# Minibinder contacts with molybdenum cofactor biosynthesis protein B

The starting design is a 72-residue minibinder against bacterial molybdenum cofactor biosynthesis protein B. Its second strand pairs with the target's backbone from D7 to N12. On one side, helix 1 sets M17 among target L10, M73, V80 and M84, and the N-terminal loop reaches target L92, N93 and N97. On the other, helix 2 covers target L11, V26 and L30.

Target sequence: MEETSIDVILLNGGTGIAGRDVTVEVVDGLLDKGMPGFGEIFRMLSFTDDIGSAAILSRATAGVIKRTAVFAMPGSTGAVKLAMERLILPELNHVVNELKKDT

Starting design: PRKLVDAARQEQIREAMLASVEAAEAGESFLRPLDLRAEGNPEEVRVAVLMIPPGPGAEEELRAAIRDLLNQ

Modelled complex:
């Protein structure tokens, strides 16, 4: 029996560079397709508008598994606001609809 | 395109993500997904929010949580 599929998974936390930070490795290992622009632009905005050079420590990743979009971001208020307001929410409708074209 | 992410839905999702940060600061974790279904409209975007605690076993728990969401 097929229920309504989840369209988007949003993850916060576990994206730093410490030994315990496993989120990026787990997500990247599951993706069918990466969205490398997410992390690139996130760090650019983080550098210019938030924390400056500390952004080199910030990891963020996104991509697609089947027809589900996945976005992983740092677990701070500043990082979540930046990722959600500047990147994810503005493009979310477009992303989900692109994934549904292949159904 | 048929899925809807209007301004009210975007605000709901944003608030849920910010609440997840506050919950983490209070010592909670959400390897159990927060499923943001819109009532009465199955065509709306369905979102799950996961918050990842650091620690032993987090890798396998995260992988399992993602797989469970994908199998719904």

Every structure and outcome here is a prediction, and none rests on a binding measurement. Substitutions are always in the binder, and target residues are labelled as such. Each design is built on and compared with the baseline, the best design up to that point.

## Strand 2 and its surroundings

Design 1 combines V21->N, M51->Q and I52->T. V21 touches target G75, S76 and V80, M51 grazes target N12, and I52 meets target L11. The ranking is about the same. N21 hydrogen-bonds to target N12 and T77, and T52 to target N12, G13 and T23, perhaps offsetting the lost nonpolar contact.

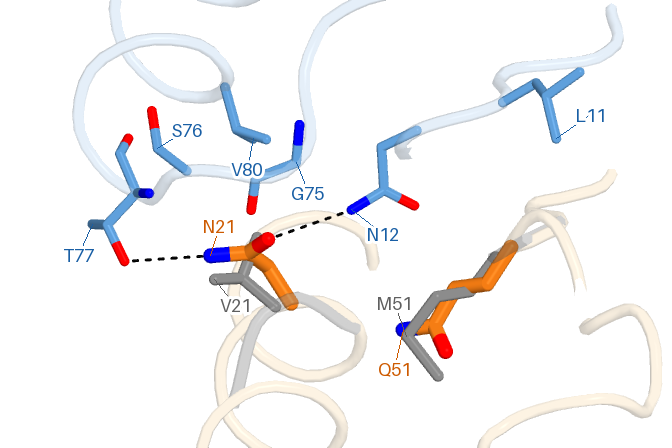
V21->N and M51->Q near target N12, T77 and V80, with old side chains gray, new ones orange and target residues blue. Only one of the repeated predictions is pictured each time, with dashes for its possible hydrogen bonds; the text follows the consensus of the predictions, so the two can differ.

Design 2 makes V5->F, beside target L92 and N93, and I13->R, against target L89. Predicted affinity is lower. Neither new residue holds a steady contact, and Q10 and R14 also leave target L89, a nonpolar spot that probably suits arginine poorly.

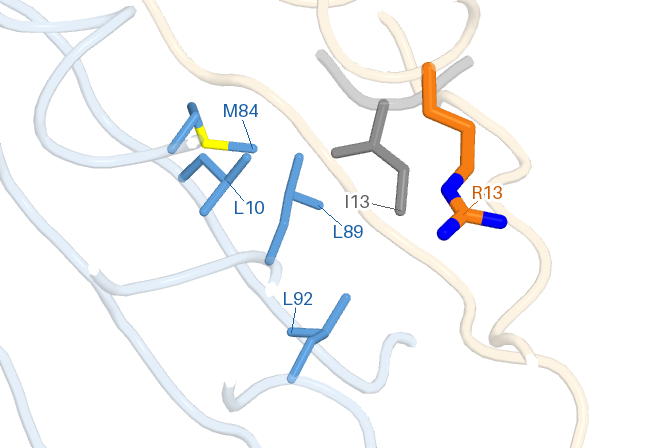
I13->R near target M84, L89 and L92.

In design 3, R46->Q, L50->D and E59->L replace residues touching target T4 and I6, I9 and L11, and V22 and V26, respectively. It ranks worse. The strand pairing survives and L59 keeps the old contacts, but Q46 leaves target I6 and D50 leaves target I9 and L11. A charge beside those hydrophobic residues is a plausible cost.

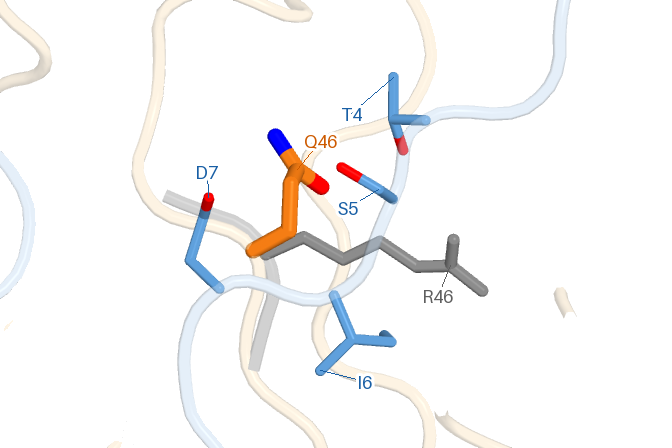
R46->Q beside target T4 through D7.

Design 4 carries A48->F and L69->M. Both positions touch target I6, and L69 also reaches target I9. The pair is predicted to be harmless. Both replacements keep those partners, and the larger ring finds no new ones.

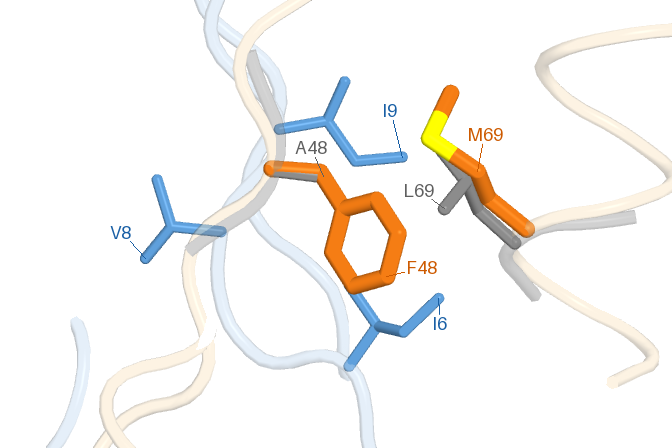
A48->F and L69->M near target I6, V8 and I9.

S20->R and L50->M make up design 5; S20 hydrogen-bonds to target N12, and L50 lies against target I9 and L11. Predicted affinity hardly moves. R20 has no steady partner, while M50 retains target L11 and the strand pairing, which may be what matters there.

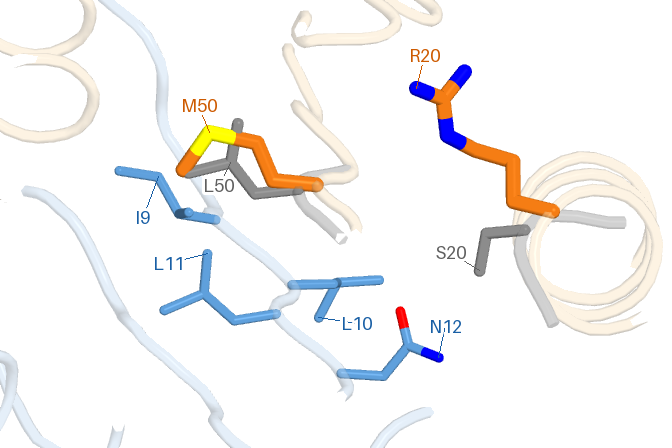
L50->M and S20->R around target I9 through N12.

Design 6 introduces E44->Y, at a position skimming target D7, and R46->D, which replaces a paired strand residue touching target T4 and I6. The ranking holds level. D46 brings a like charge near target D7 but keeps its backbone bonds, suggesting that the main chain does most of the work. Y44 stays peripheral.

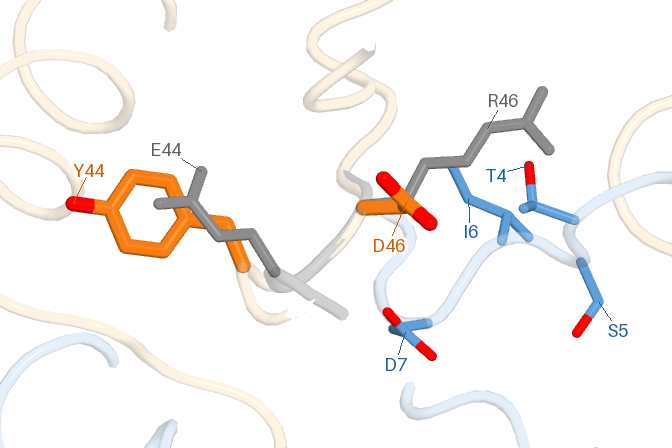
R46->D and E44->Y beside target T4 through D7.

Design 7 pairs V45->Q with A58->G. V45 contacts target D7 and V96, whereas A58 only brushes target V22. By the model, binding is about as likely as before. Q45 adds a hydrogen bond to target N93 without evident benefit, and G58 gives up little.

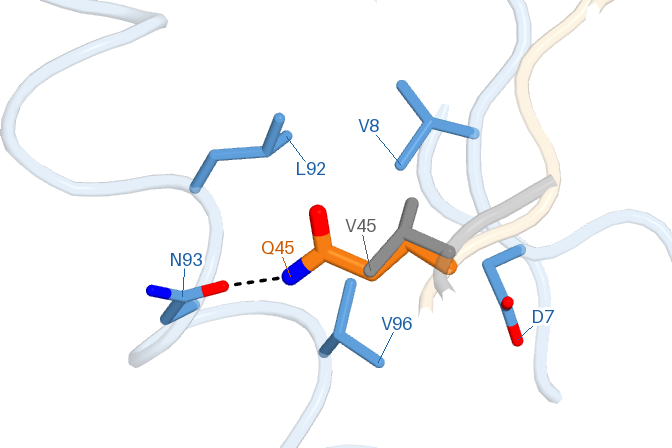
V45->Q near target D7, N93 and V96.

Design 8 makes I13->L, against target L89, and M17->L, in the pocket of target L10, M73, V80 and M84. These conservative substitutions are together predicted to be harmful. L17 keeps the same neighbours, but L13 makes only glancing contact. Shape may matter here as well as hydrophobicity.

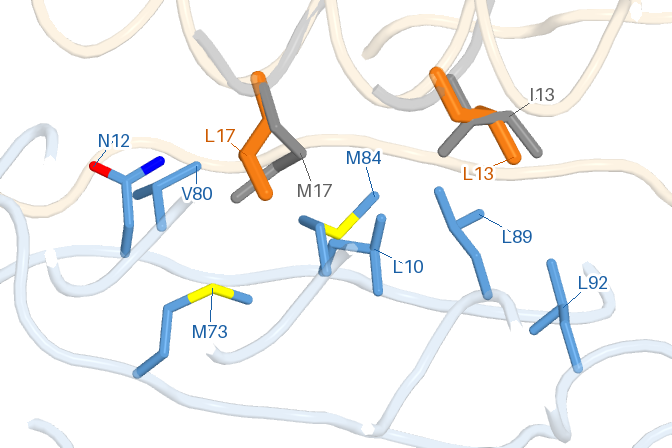
M17->L and I13->L among target L10, M73, V80, M84 and L89.

Design 9 trims A48->G, next to target I6, and E59->A, over target V22 and V26. It ranks about even with the baseline. G48 loses target I6 but stays paired, and A59 keeps only target V22, so the lost contacts appear dispensable.

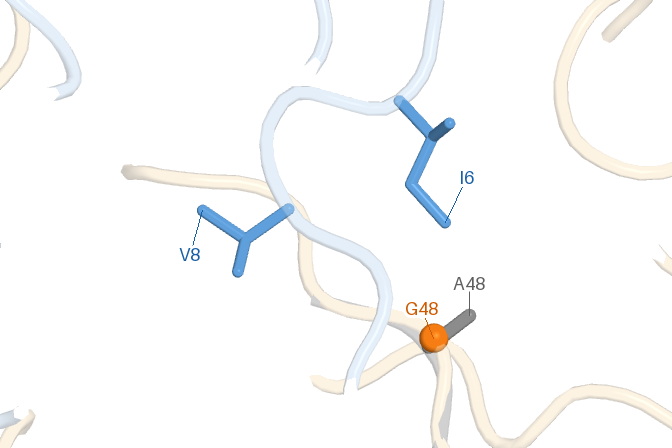
A48->G beside target I6 and V8.

## The N-terminal loop and helix 2

Design 10 combines K3->N and V45->S. K3 grazes target N93, and V45 touches target D7 and V96. It ranks better, and both substitutions enter the baseline. S45 loses target V96, while L4 reaches target N97 and the R2 backbone bonds to target N93 and N97. A better-seated loop could explain the gain, although similar contacts appear in designs 1 and 5 without one.

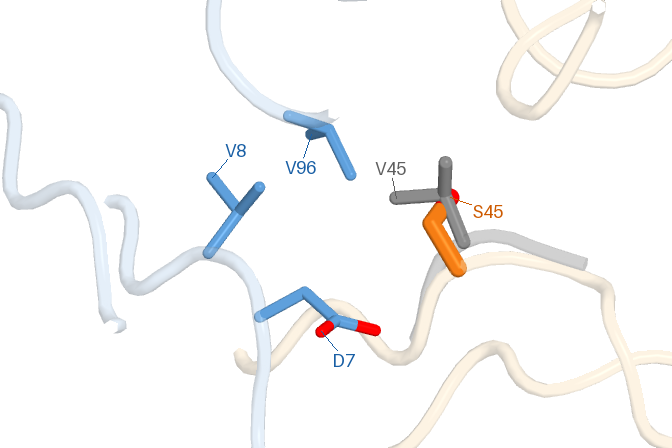
V45->S near target D7, V8 and V96.

Design 11 makes P1->G, R2->M and L62->F. P1 rests on target N97, R2 bonds to target N93 and N97, and L62 meets target L11, T23 and V26. The model finds it less likely to bind. G1 mostly lets go, while M2 and F62 keep their partners. Either a looser terminus or the bulkier ring could be responsible.

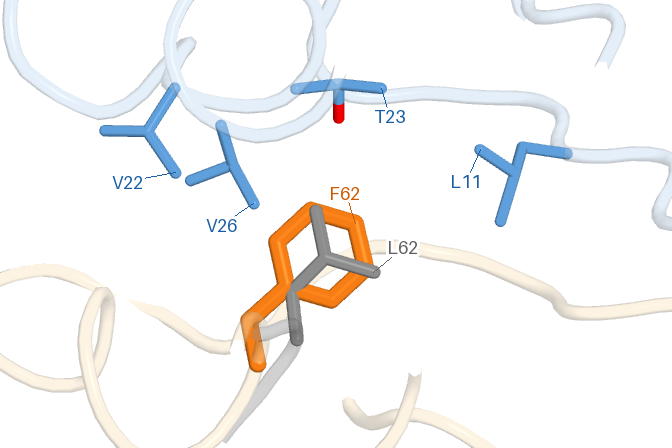
L62->F among target L11, V22, T23 and V26.

Design 12 repeats L62->F on that same patch, now with L69->D, which replaces a leucine covering target I6 and I9. Predicted affinity falls. F62 additionally reaches target V27, but D69 largely withdraws. Since methionine is tolerated at 69, the loss of a nonpolar side chain is a likely cause, though F62 also remains suspect.

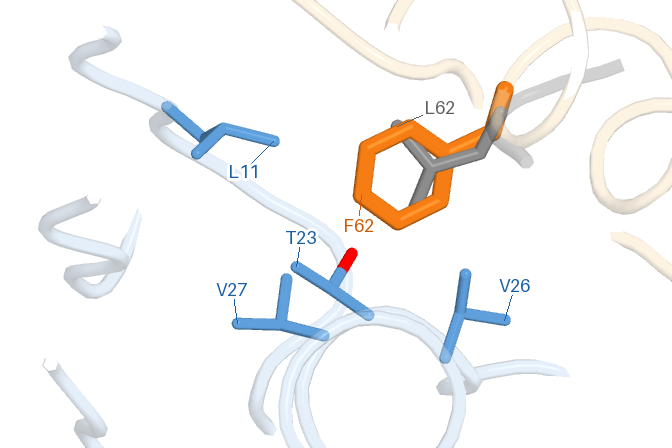
L62->F with target L11, T23, V26 and V27.

Design 13 brings L4->H and I66->F. L4 lies along target V96, N97 and K100, and I66 touches only target L30. The pair is predicted to be helpful and is carried forward. H4 hydrogen-bonds to target N97, while F66 spreads across target I9, L11, V27, L30, I65 and V70. The ring seems to fill a hollow that isoleucine cannot, but either substitution may contribute.

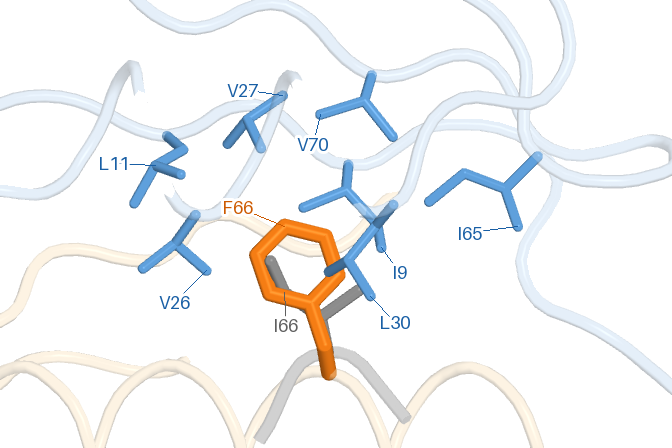
I66->F among target I9, L11, V27, L30, I65 and V70.

Design 14 makes R2->P and the reversion H4->L. The R2 backbone bonds to target N93 and N97, and H4 to the same residues. It ranks worse. Proline, having no amide hydrogen, keeps only the bond to target N97, and L4 touches that residue without bonding to it. Losing these polar links together may loosen the loop.

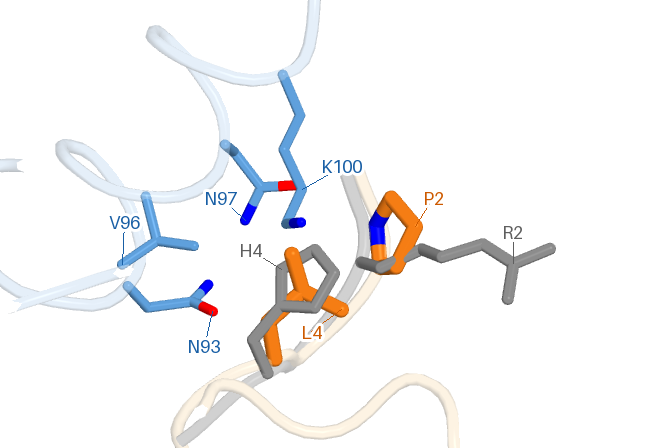
H4->L and R2->P along target N93, V96, N97 and K100.

In design 15, H4->L, again replacing the partner of target N97, comes with V5->F, next to target L92 and N93. Predicted affinity is essentially unchanged. L4 loses target N97 and K100, while F5 lies against target L92, N93 and V96, so loss and gain may cancel.

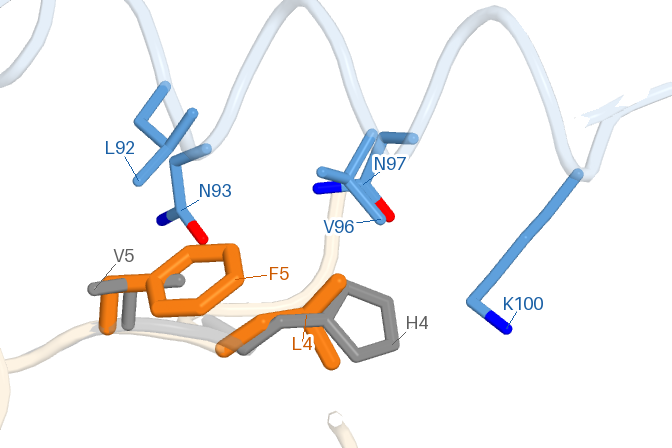
H4->L and V5->F near target L92, N93, V96 and N97.

## The central pocket and the edges

Design 16 combines M17->I, L50->D and I52->F. M17 fills the pocket around target M73, L50 covers target L11, and I52 now just skims target N12. It ranks far worse. The model cannot place the binder reliably, so no contacts can be read. A branched residue in the pocket or a charge near target L11 might disrupt docking.

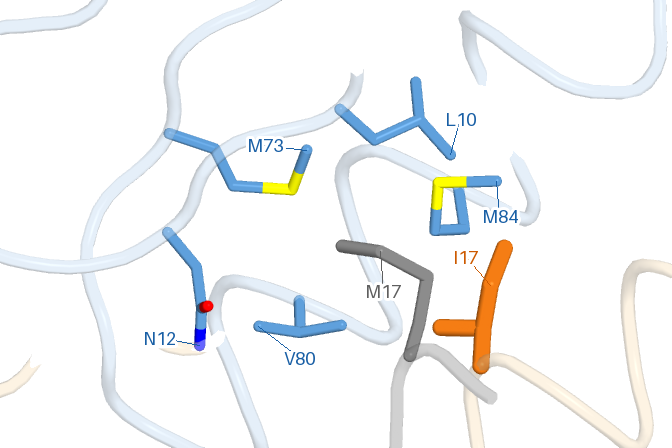
M17->I with target L10, M73, V80 and M84.

Design 17 makes R2->P, V5->F and N41->S. R2 bonds to target N93 and N97, V5 touches target L92 and bonds to target N93, and N41 has no steady contact. It is more likely to bind, by the model, and all three substitutions join the baseline. F5 covers target L92, N93 and V96, P2 keeps the bond to target N97, and S41 stays clear. Given the earlier results for P2 and F5, context seems important, possibly including the retained H4.

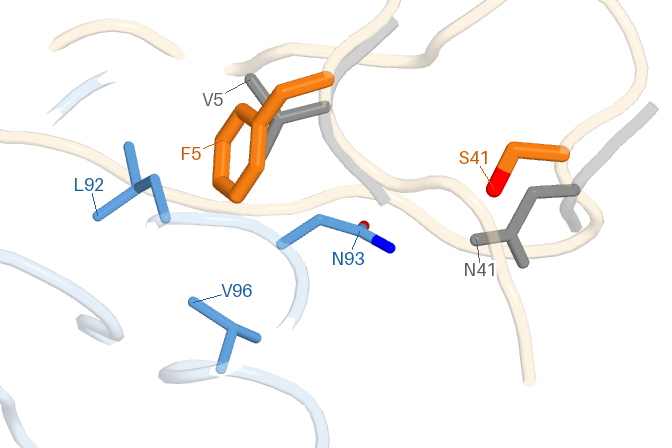
V5->F and N41->S, with target L92, N93 and V96.

Design 18 carries A48->V and P54->D. A48 pairs with target V8 and L10, and P54 rests against target G14 and R20. Predicted affinity is far lower. Yet V48 stays paired and touches target I6, and D54 forms a salt bridge with target R20. The contacts do not explain so large a drop; losing proline's rigidity is one possibility.

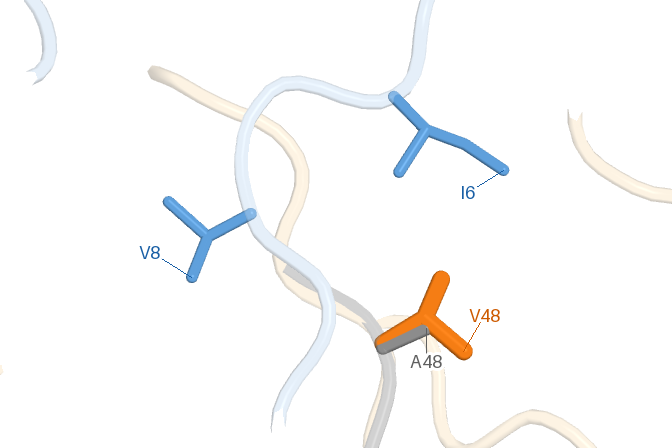
A48->V beside target I6 and V8.

Design 19 makes N3->E, H4->L and M51->V. N3 brushes target N93, H4 bonds to target N97, and M51 contacts target N12. The set is predicted to be harmful. E3 gains a hydrogen bond to target N93, but positions 2 and 4 both lose theirs to target N97, and V51 scarcely reaches the target. Weaker anchoring of the loop may contribute.

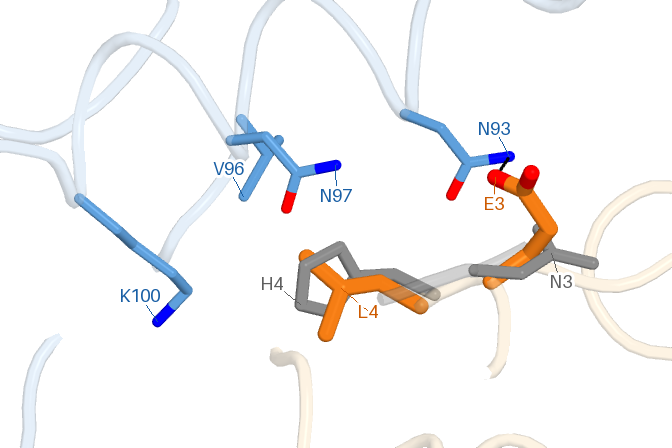
H4->L and N3->E along target N93, V96, N97 and K100.

## What the target wants

Design 17 is the best overall, ranking far better than the start, with a confidently predicted interface. It carries R2->P, K3->N, L4->H, V5->F, N41->S, V45->S and I66->F.

Final design: PPNHFDAARQEQIREAMLASVEAAEAGESFLRPLDLRAEGSPEESRVAVLMIPPGPGAEEELRAAFRDLLNQ

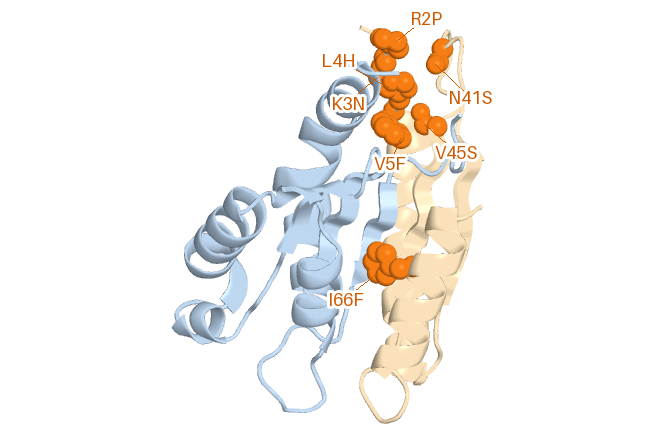
The final complex, with the target pale blue, the binder pale orange and side chains that differ from the start as orange spheres.

The predictions favor a strand paired with target D7 through N12 at binder positions 46, 48 and 50, with hydrophobic cover on both sides. That means M17 in the pocket around target M73, I13 against target L89, F66 in the hollow between target I9 and L30, and leucine or methionine at 50 and 69. In the N-terminal loop, they favor H4 bonding to target N97 alongside F5 over target L92 and V96. Positions 20, 44, 58 and 59 look permissive.

The predictions disfavor designs with charges at 13, 50 or 69, phenylalanine at 62, leucine or isoleucine at 17, or A48->V together with P54->D. No substitution is tested alone, so these preferences are inferred from combinations.